Scientist: The target is a DUF1795 domain-containing protein from Bifidobacterium; the sequence may be one domain of it.

Target sequence: MQFDYSLIDEQLVITDPKDFHYNCDEHPVNGNKLVIDMPTDEVKALRDYLDTELERYQATRRRPEEPEPIEDGFYVTQDGILIQRDGEHQTYLYAVYASPAAYYSDWRILVADLGTSAFPLTRVTVDDFRKLVRK

Starting binder, 75 residues: MKKNKNGNEWIISKKEFEELAKADDELRKENGLPAVSLEEAKRQLALKLIIIAAVGGIKAALEYIKRLIKRKKKR

The predicted pose of the binder on its target:
């Protein structure tokens, strides 16, 4: 899959190079394309977003993986952020109650977002959590 | 969404893309996720279409767009 941006037309172009074929032997035709009209500032924001996500993913793969919790319940990071594991939720497994709140289904992405200084997690009871919130 | 004269390009205008991004964000809300800004919704839809196209080809991305158009009309 190939991605191009036309500065003149202000278009993001998505092409499948495997879908390239000849309609004429001397005049090859490009395969199917999906074209999205997108201003230059929005494409730059998309590129910056992807660069950030790629760097976060690569940082995760460079470190030993933190062990994933097995049991549902409440956990606290080393810097005091509450995490709830809820295996019965339909759309996410983890809720991280930072400001703003973040929701994850993929443990590796959660670890990358919090950073290694947040680990290990400490499992807490409801009473322990109430003491933390009341501060 | 417009097909060009050669029949190999499917063009989404800026306005259409914004409307599709809003429809895609409504799916997120239906799944219990918080709403995001329009700018964030556009980035997420662009990324989603890139991934769908990479996995299932341009036809799969077009089918996803058609689903969003159909859902928008029901509202």
């Amino acid at each position: 899959m190939q991605f191009d941006y036309s500065l003149i037309d202000e278009q993001l172009v998505i092409t499948d190079p495997k879908d390239f074929h000849y309609n004429c032997d001397e005049h090859p035709v490009n395969g199917n394309k999906l074209v999205i009209d997108m201003p230059t500032d929005e494409v730059k924001a998309l590129r910056d977003y992807l660069d950030t996500e790629l760097e976060r993913y690569q940082a995760t793969r460079r470190r030993p993986e933190e062990p994933e919790p097995i049991e549902d319940g409440f956990y606290v990071t080393q810097d005091g952020i509450l995490i709830q594991r809820d295996g019965e939720h339909q759309t996410y497994l983890y809720a991280v109650y930072a400001s703003p709140a973040a929701y994850y289904s993929d443990w590796r992405i959660l670890v990358a977002d919090l950073g290694t200084s947040a680990f290990p997690l400490t499992r807490v009871t409801v009473d322990d959590f109430r003491k933390l919130v009341r501060k | 969404m417009k097909k060009n004269k050669n029949g190999n390009e499917w063009i989404i205008s800026k306005k259409e893309f914004e409307e599709l991004a809003k429809a895609d964000d409504e799916l997120r809300k239906e799944n219990g996720l918080p709403a995001v800004s329009l700018e964030e919704a556009k980035r997420q839809l662009a990324l989603k279409l890139i991934i769908i196209a990479a996995v299932g080809g341009i036809k799969a991305a077009l089918e996803y767009i058609k689903r969003l158009i159909k859902r928008k009309k029901k509202r």

All the structures and binding results discussed here are computed; none of them has been measured.

Scientist: The first trial starts from that binder as the parent and makes two substitutions: I12E in strand 1 and F17L in helix 1. What were the old residues touching?

Colleague: That can't be said. The model doesn't settle on a trustworthy placement for the starting binder, so neither Ile12 nor Phe17 has contacts worth quoting. With both substitutions, the design is less likely to bind, by the model, and the parent stays. The new placement is just as uncertain. Glu12 puts a charge where there was a greasy side chain, which may hurt, but no contacts back that up.

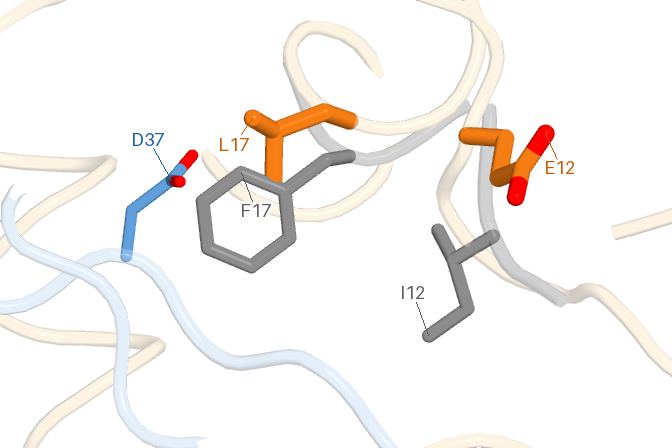
I12E and F17L, with the old side chains in gray, the new ones in orange and the target's Asp37 in blue. The close-ups each come from a single predicted structure, whose polar contacts are dashed; a bond that most other predictions lack is treated as absent in the text.

Scientist: The second trial has four: S13F in a loop, N31Y in helix 1, L47I in helix 2 and L62V in helix 3. The parent is still the starting binder.

Colleague: So the old contacts are again unknown. Predicted affinity holds about level, and the parent is kept. The placement remains unreliable. L47I and L62V are mild swaps between greasy side chains, which may be part of why so little changes, though S13F and N31Y are bigger steps.

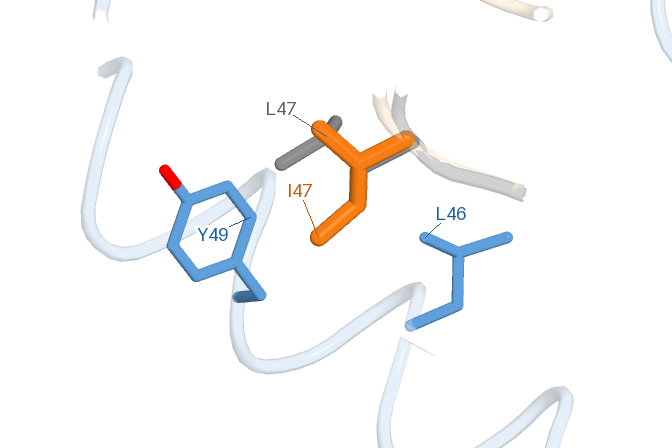
L47I, drawn with the target's Leu46 and Tyr49.

Scientist: Next, L49Y and I50T, neighbors in helix 2, on the same parent.

Colleague: Neither Leu49 nor Ile50 has a dependable contact to report. Predicted affinity falls, and the parent doesn't change. The model still can't place the binder firmly. Both substitutions add a hydroxyl to a greasy stretch of helix, a plausible cost, but the contacts can't confirm it.

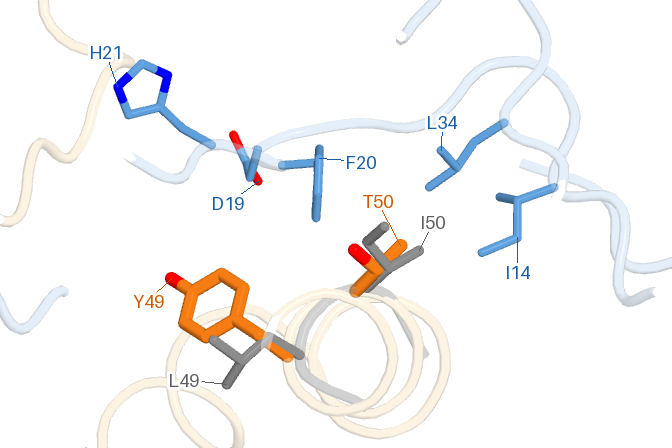
L49Y and I50T, drawn with the target's Ile14, Asp19, Phe20, His21 and Leu34.

Scientist: Now L33K, in the loop after helix 1, with V55E in helix 2.

Colleague: The old Leu33 and Val55 have no reliable contacts either. With the pair in place, predicted affinity rises by a wide margin, and this design becomes the parent. It also gains a placement the model trusts. The side chain of the binder's Lys33 hydrogen-bonds to the backbone of the target's Tyr103 and rests against that residue. Glu55 forms a salt bridge with Arg108, hydrogen-bonds to Tyr57 and lies against Met1, while its own backbone hydrogen-bonds to Lys18. Glu55's charge probably suits this basic patch, but the two substitutions came together and can't be ranked.

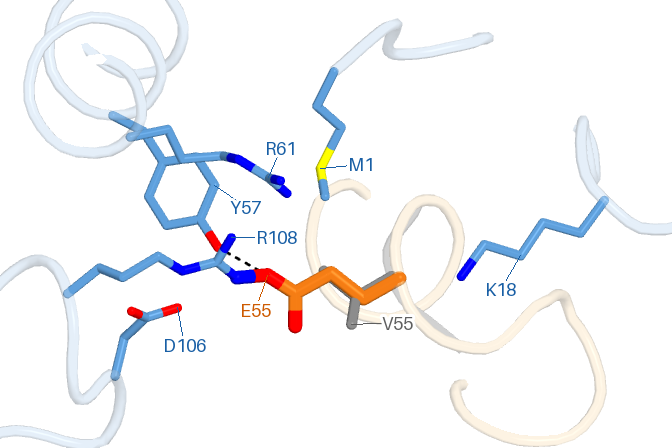
V55E, drawn with the target's Met1, Lys18, Tyr57, Arg61, Asp106 and Arg108.

Scientist: On that new parent come K5E, in the leading loop, and three in strand 1: N8E, W10Y and I12L.

Colleague: In the parent, Lys5 touches nothing lasting. Asn8 and Trp10 pair through their backbones with the target's strand, Asn8 at Lys33 and Trp10 at Lys33 and Val35. Ile12 pairs likewise with Val35 and Asp37, and its side chain covers Leu34 and Ile36.

The new version is more likely to bind, by the model, and it becomes the parent. All that strand pairing survives, as does residue 12's greasy contact. Glu8's backbone adds a hydrogen bond to Asn32. The binder also resettles: Ile58 now meets Leu34 and Lys59 meets Tyr22, while Glu9 leaves the target's Lys33. The contacts don't show which of the four matters.

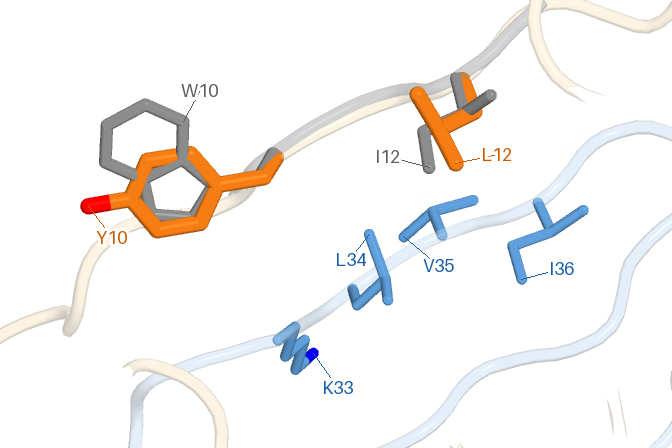
W10Y and I12L, drawn with the target's Lys33, Leu34, Val35 and Ile36.

Scientist: What about I11T in strand 1 with R43A, A54G and E55I in helix 2?

Colleague: In the current parent, Ile11 only grazes Val35 and Asp37. Arg43 lies on Leu46 and Tyr49, and Ala54 on Met1 and Phe3. Glu55 now makes its salt bridge with Arg61 and touches Met1 and Asp106, the last an awkward negative neighbor.

Predicted affinity falls steeply, so the parent stays. Thr11 and Ala43 still have contacts, but Gly54 hardly reaches Met1 and Ile55 reaches nothing stable. Nearby, Ile50 loses Tyr5 and Leu12. Ile55 has no charge to offer Arg61, a likely part of the loss, though not a proven one among four substitutions.

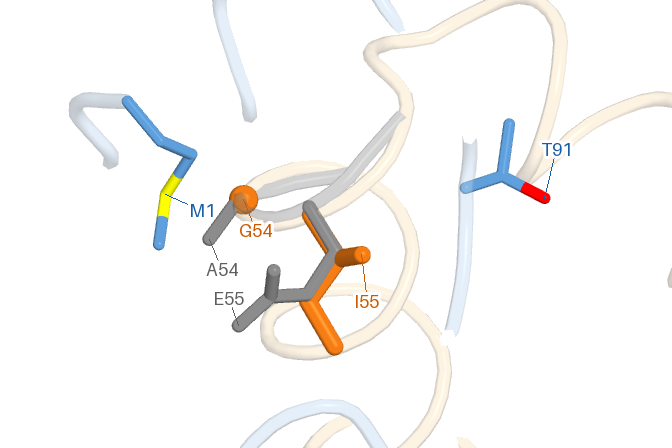
A54G and E55I, drawn with the target's Met1 and Thr91.

Scientist: Then K42P and Q44R, both in helix 2.

Colleague: Lys42 holds a salt bridge with the target's Glu42, and Gln44 only brushes Tyr49. With the two changed, the binder is far less likely to bind, by the model, and the parent is retained. The trusted placement disappears, so there are no new contacts to read. Proline tends to disrupt a helix, and Pro42 also lacks the charge that paired with Glu42; either could contribute.

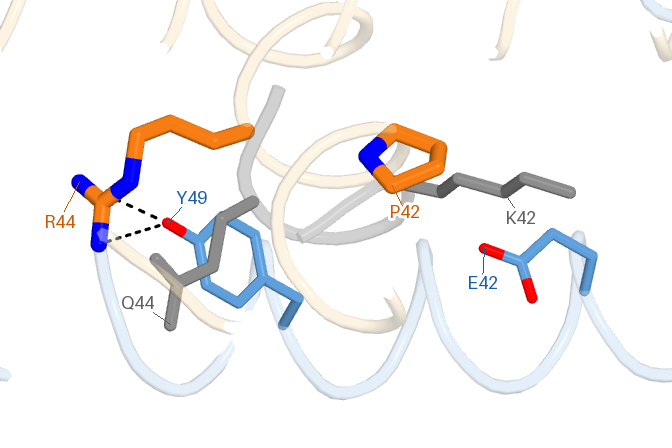
K42P and Q44R, drawn with the target's Glu42 and Tyr49.

Scientist: I51L in helix 2 and I65V in helix 3 look gentler. What do the originals do?

Colleague: Ile51 nestles against Leu54, Tyr57 and Ile109, and Ile65 against Leu34. Predicted affinity falls, and the parent stands. Leu51 trades Leu54 for Phe3, and Val65 loses Leu34, perhaps because valine is shorter. Two gains don't make up for it: Tyr64 meets Thr91, and Arg67's side chain hydrogen-bonds to the backbone of Gln90.

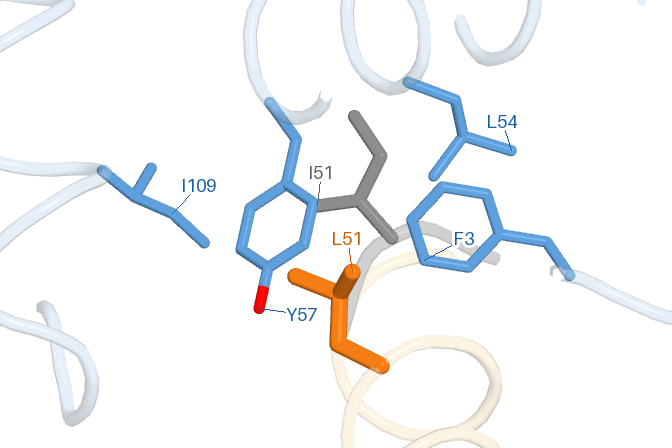
I51L, drawn with the target's Phe3, Leu54, Tyr57 and Ile109.

Scientist: The next trial has E40Q, L47M and A54Q in helix 2, plus E63N in helix 3.

Colleague: Glu40 skims Tyr49. Leu47 fills a spot among Tyr49, Leu50, Glu53 and Leu54. Ala54 sits against Met1 and Phe3, and Glu63 against Thr91.

This one is less likely to bind, by the model, leaving the parent as it was. Gln40, Met47 and Gln54 keep their partners, but Asn63 loses Thr91, possibly because it is shorter than glutamate. The binder also moves a little: Ile50 drops Leu54, and Glu55 drops Met1.

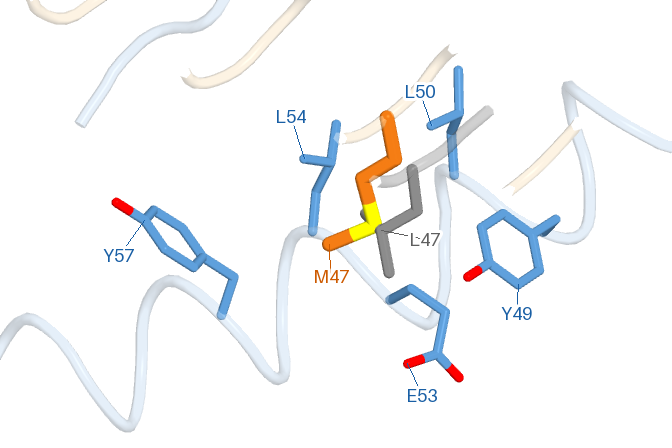
L47M, drawn with the target's Tyr49, Leu50, Glu53, Leu54 and Tyr57.

Scientist: And Y10R in strand 1, K33R in the loop, A46P in helix 2 and R67K in helix 3?

Colleague: Tyr10 pairs by backbone with the target's Lys33 and Val35. The binder's Lys33 has no lasting contact in this parent. Ala46 rests on the target's Leu46, and Arg67 lightly meets His89 and Thr91.

Predicted affinity drops sharply, and the parent is unchanged. No reliable placement remains. K33R and R67K preserve charge, so A46P, a proline inside a helix, and Y10R, a new positive charge near the target's Lys33, look the likelier culprits. That is inference only.

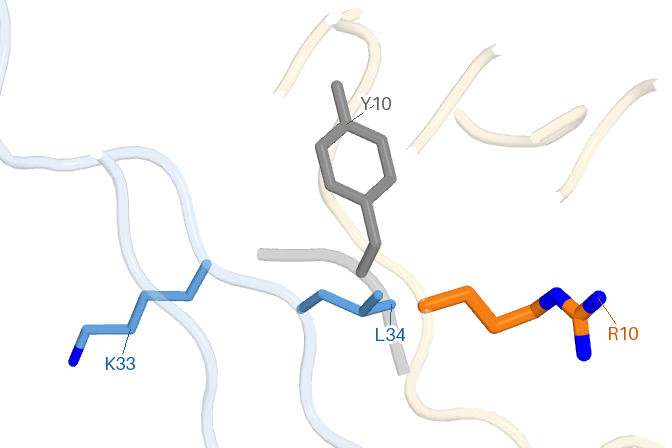
Y10R, drawn with the target's Lys33 and Leu34.

Scientist: I50T comes round again, now on the current parent, along with E63Q in helix 3.

Colleague: Here Ile50 has clear contacts: Phe3, Tyr5, Leu12, Ile14, Leu50 and Leu54, all on the target. Glu63 touches Thr91. Predicted affinity falls, and the parent remains. Thr50 keeps only Phe3, Tyr5 and Leu54, and Gln63 loses Thr91. Leu49 picks up Leu34, but Glu8's backbone bond to Asn32 goes, as do Ile58's backbone bond to Asp16 and its contact with Leu34. Threonine is more polar than isoleucine, a poorer match for so greasy a pocket.

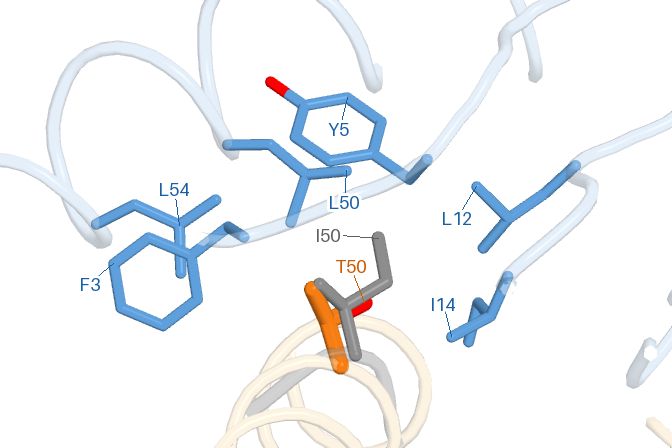
I50T, drawn with the target's Phe3, Tyr5, Leu12, Ile14, Leu50 and Leu54.

Scientist: Now L12Y in strand 1 with L47F, K48Q and I51A in helix 2.

Colleague: Leu12 covers Leu34 and Ile36 while its backbone pairs with Val35 and Asp37. Leu47 sits among Tyr49, Leu50, Glu53 and Leu54, and Ile51 among Leu54, Tyr57 and Ile109. Lys48 has no settled partner.

The result is far less likely to bind, by the model, so the parent carries on. The placement is no longer trustworthy. Three greasy contact residues change size at once, which probably upsets the fit, but no single one can be blamed.

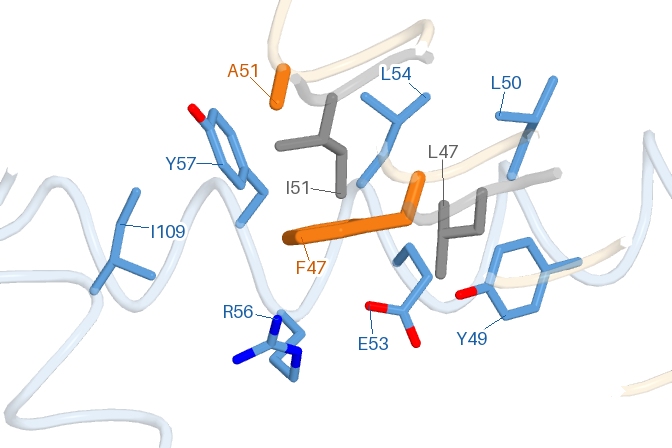
L47F and I51A, drawn with the target's Tyr49, Leu50, Glu53, Leu54, Arg56, Tyr57 and Ile109.

Scientist: K14Y, at the start of helix 1, is paired with Q44R from the earlier proline trial.

Colleague: Lys14 forms a salt bridge with Glu10 and lies along Asp37, Met38 and Pro39. Gln44 just grazes Tyr49. Predicted affinity falls, and the parent holds. Tyr14 keeps the three neighbors but, being uncharged, not the salt bridge, a reasonable suspect. Arg44 still only grazes Tyr49. Elsewhere, Ile50 loses Leu12, and Ile58 loses both its contact and its backbone bond at Asp16.

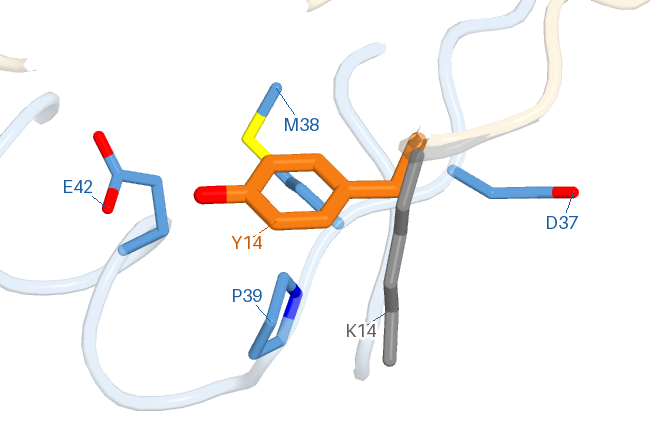
K14Y, drawn with the target's Asp37, Met38, Pro39 and Glu42.

Scientist: The next four are I51F and E55L in helix 2, R71W in helix 3 and R75L at the tail.

Colleague: Ile51 touches Leu54, Tyr57 and Ile109. Glu55 has its salt bridge with Arg61, plus Met1 and Asp106. Arg71 and Arg75 touch nothing durable. Predicted affinity falls a long way, the parent survives, and the placement can't be trusted. Leu55 can't form the salt bridge with Arg61, and Phe51 is bulkier than isoleucine; both may matter.

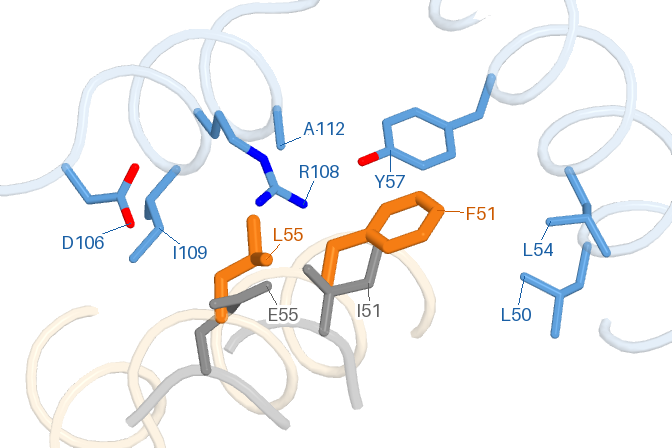
I51F and E55L, drawn with the target's Leu50, Leu54, Tyr57, Asp106, Arg108, Ile109 and Ala112.

Scientist: I52Y in helix 2 and R75Y at the tail both replace residues with no stable contact. Does new contact help?

Colleague: The design is less likely to bind, by the model, and the parent stays put. Yet Tyr52 does gain Asp106, Arg108 and Ile109; Tyr75 gains nothing. The binder moves, too. Tyr10 meets Asn32, Asn31's side chain hydrogen-bonds to the backbone of Tyr103, and the binder's Lys33 forms a salt bridge with Asp113. In exchange, Ile58 loses Leu34 and its backbone bond to Asp16, and Lys59 loses Tyr22. Perhaps the bulky tyrosine costs more at the other edge than it earns.

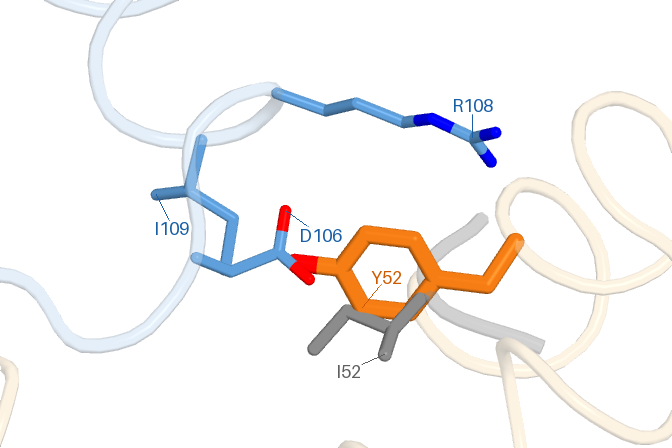
I52Y, drawn with the target's Asp106, Arg108 and Ile109.

Scientist: Back to strand 1, with E9S and L12F.

Colleague: Glu9 lies on Val35. Leu12 covers Leu34 and Ile36, with backbone pairing to Val35 and Asp37. Predicted affinity falls heavily, and the parent is kept. Phe12 retains the pairing and Leu34 but loses Ile36, perhaps because the larger ring fits less well. Ser9 moves to the target's Lys33. Tyr10 gains Asn32 and Ile11 gains Val35, while Lys14 leaves Asp37 and Met38, and Ile50 leaves Leu12.

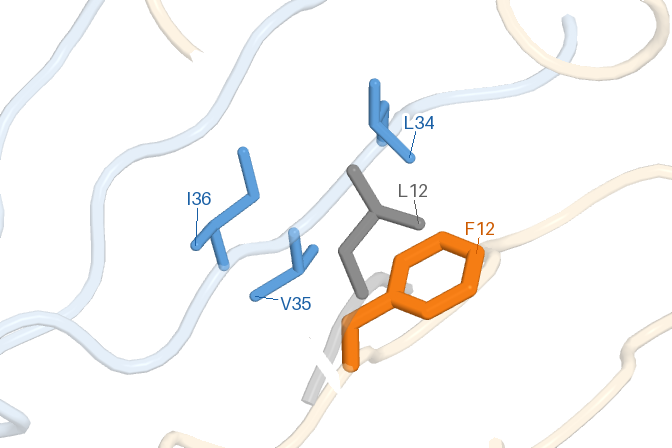
L12F, drawn with the target's Leu34, Val35 and Ile36.

Scientist: What of K14R and L27E in helix 1, K33Q in the loop and E40A in helix 2?

Colleague: Lys14 has its salt bridge with Glu10 and its contacts with Asp37, Met38 and Pro39. Leu27 skims Ala101, Glu40 skims Tyr49, and the binder's Lys33 is free. Predicted affinity falls, and the parent goes on. Arg14, still positive, keeps every one of Lys14's contacts, so they don't explain the result. Glu27 and Ala40 lose their faint touches, Gln33 finds none, and Ile58 and Lys59 again lose Leu34, the Asp16 backbone bond and Tyr22.

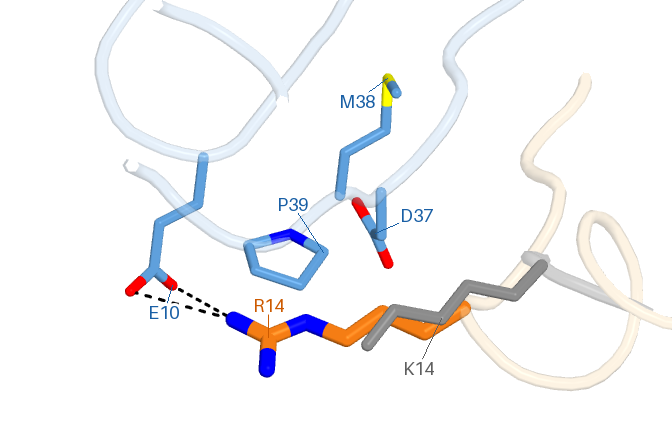
K14R, drawn with the target's Glu10, Asp37, Met38 and Pro39.

Scientist: Then K14I and E30N in helix 1, K33V in the loop and E55K in helix 2.

Colleague: Lys14 and Glu55 are the two with salt bridges, to Glu10 and Arg61. Glu30 and the binder's Lys33 lack lasting contacts. This version is much less likely to bind, by the model, and the parent is untouched. Ile14 keeps Asp37, Met38 and Pro39 but not the salt bridge. Lys55 keeps only Met1, and Lys59 loses Tyr22. Both salt bridges vanish, and Lys55 now brings a positive charge towards Arg61, a likely penalty.

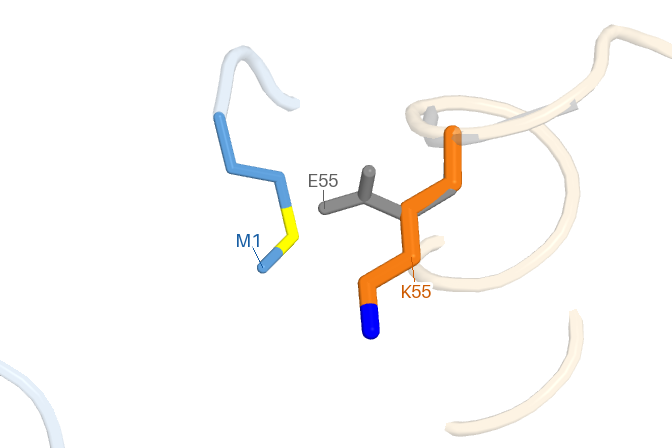
E55K, drawn with the target's Met1.

Scientist: And N31R in helix 1 with A54E in helix 2?

Colleague: Asn31 faintly meets Ala98, and Ala54 sits on Met1 and Phe3. Predicted affinity falls, and the parent is retained. Arg31 does gain a salt bridge with Asp113 and a contact with Leu114, but Glu54 keeps only Phe3. In the shifted placement, Asp24 nears the like-charged Asp113, Lys48 touches Asp113, and Glu55 swaps Met1 for Arg108. Ile58 loses Leu34 and Lys59 loses Tyr22. The larger, charged Glu54 may disturb a snug spot.

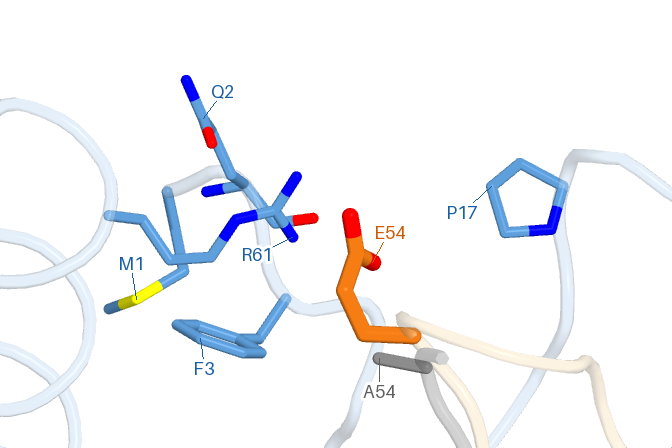
A54E, drawn with the target's Met1, Gln2, Phe3, Pro17 and Arg61.

Scientist: Which design is the overall best, then?

Colleague: The one from the fifth trial, carrying L33K, V55E, K5E, N8E, W10Y and I12L. By the model, it is far more likely to bind than the starting binder.

Final binder: MKKNENGEEYILSKKEFEELAKADDELRKENGKPAVSLEEAKRQLALKLIIIAAEGGIKAALEYIKRLIKRKKKR

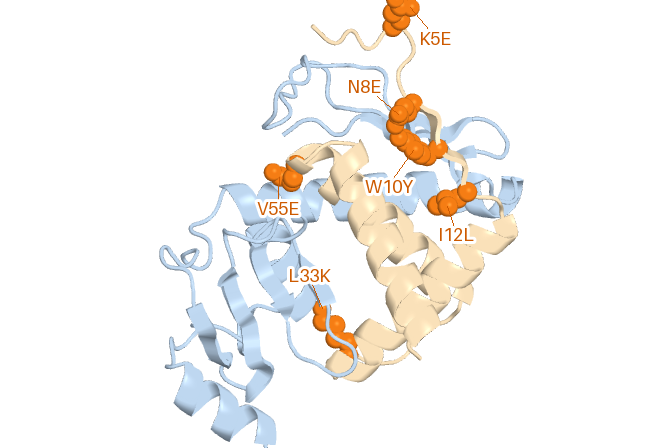
The whole final complex, with the target in pale blue, the binder in pale orange and the side chains that differ from the start as orange spheres.

Scientist: So what does this target want from a binder?

Colleague: The predictions favor four things.

First, a strand that pairs by backbone with the target's residues 33 to 37, with a mid-sized greasy side chain at position 12 over Leu34 and Ile36. Leucine serves there; the trials with glutamate, tyrosine or phenylalanine all lost, each alongside other changes.

Second, a greasy helix 2 face: leucine at 47, isoleucine at 50 and 51. Threonine at 50 lost twice, and leucine, alanine and phenylalanine at 51 all sat in losing trials. Position 54 seems to want small alanine; glycine, glutamine and glutamate fared worse, always in company.

Third, charges that match: glutamate at 55 near Arg61 and Arg108, and lysine at 14 and 42 facing Glu10 and Glu42. Isoleucine, leucine and lysine at 55 all came with large predicted losses. At 14 even arginine sat in a losing group, so charge may not be the whole story.

Fourth, Ile58 kept against Leu34 and Asp16, since several losing trials loosened it.

As for what to avoid, both trials that put a proline in helix 2 lost the placement, and new contacts at the rim, as with I52Y or N31R, didn't make up for a disturbed core. Most substitutions were tried in groups, so these are leanings rather than rules.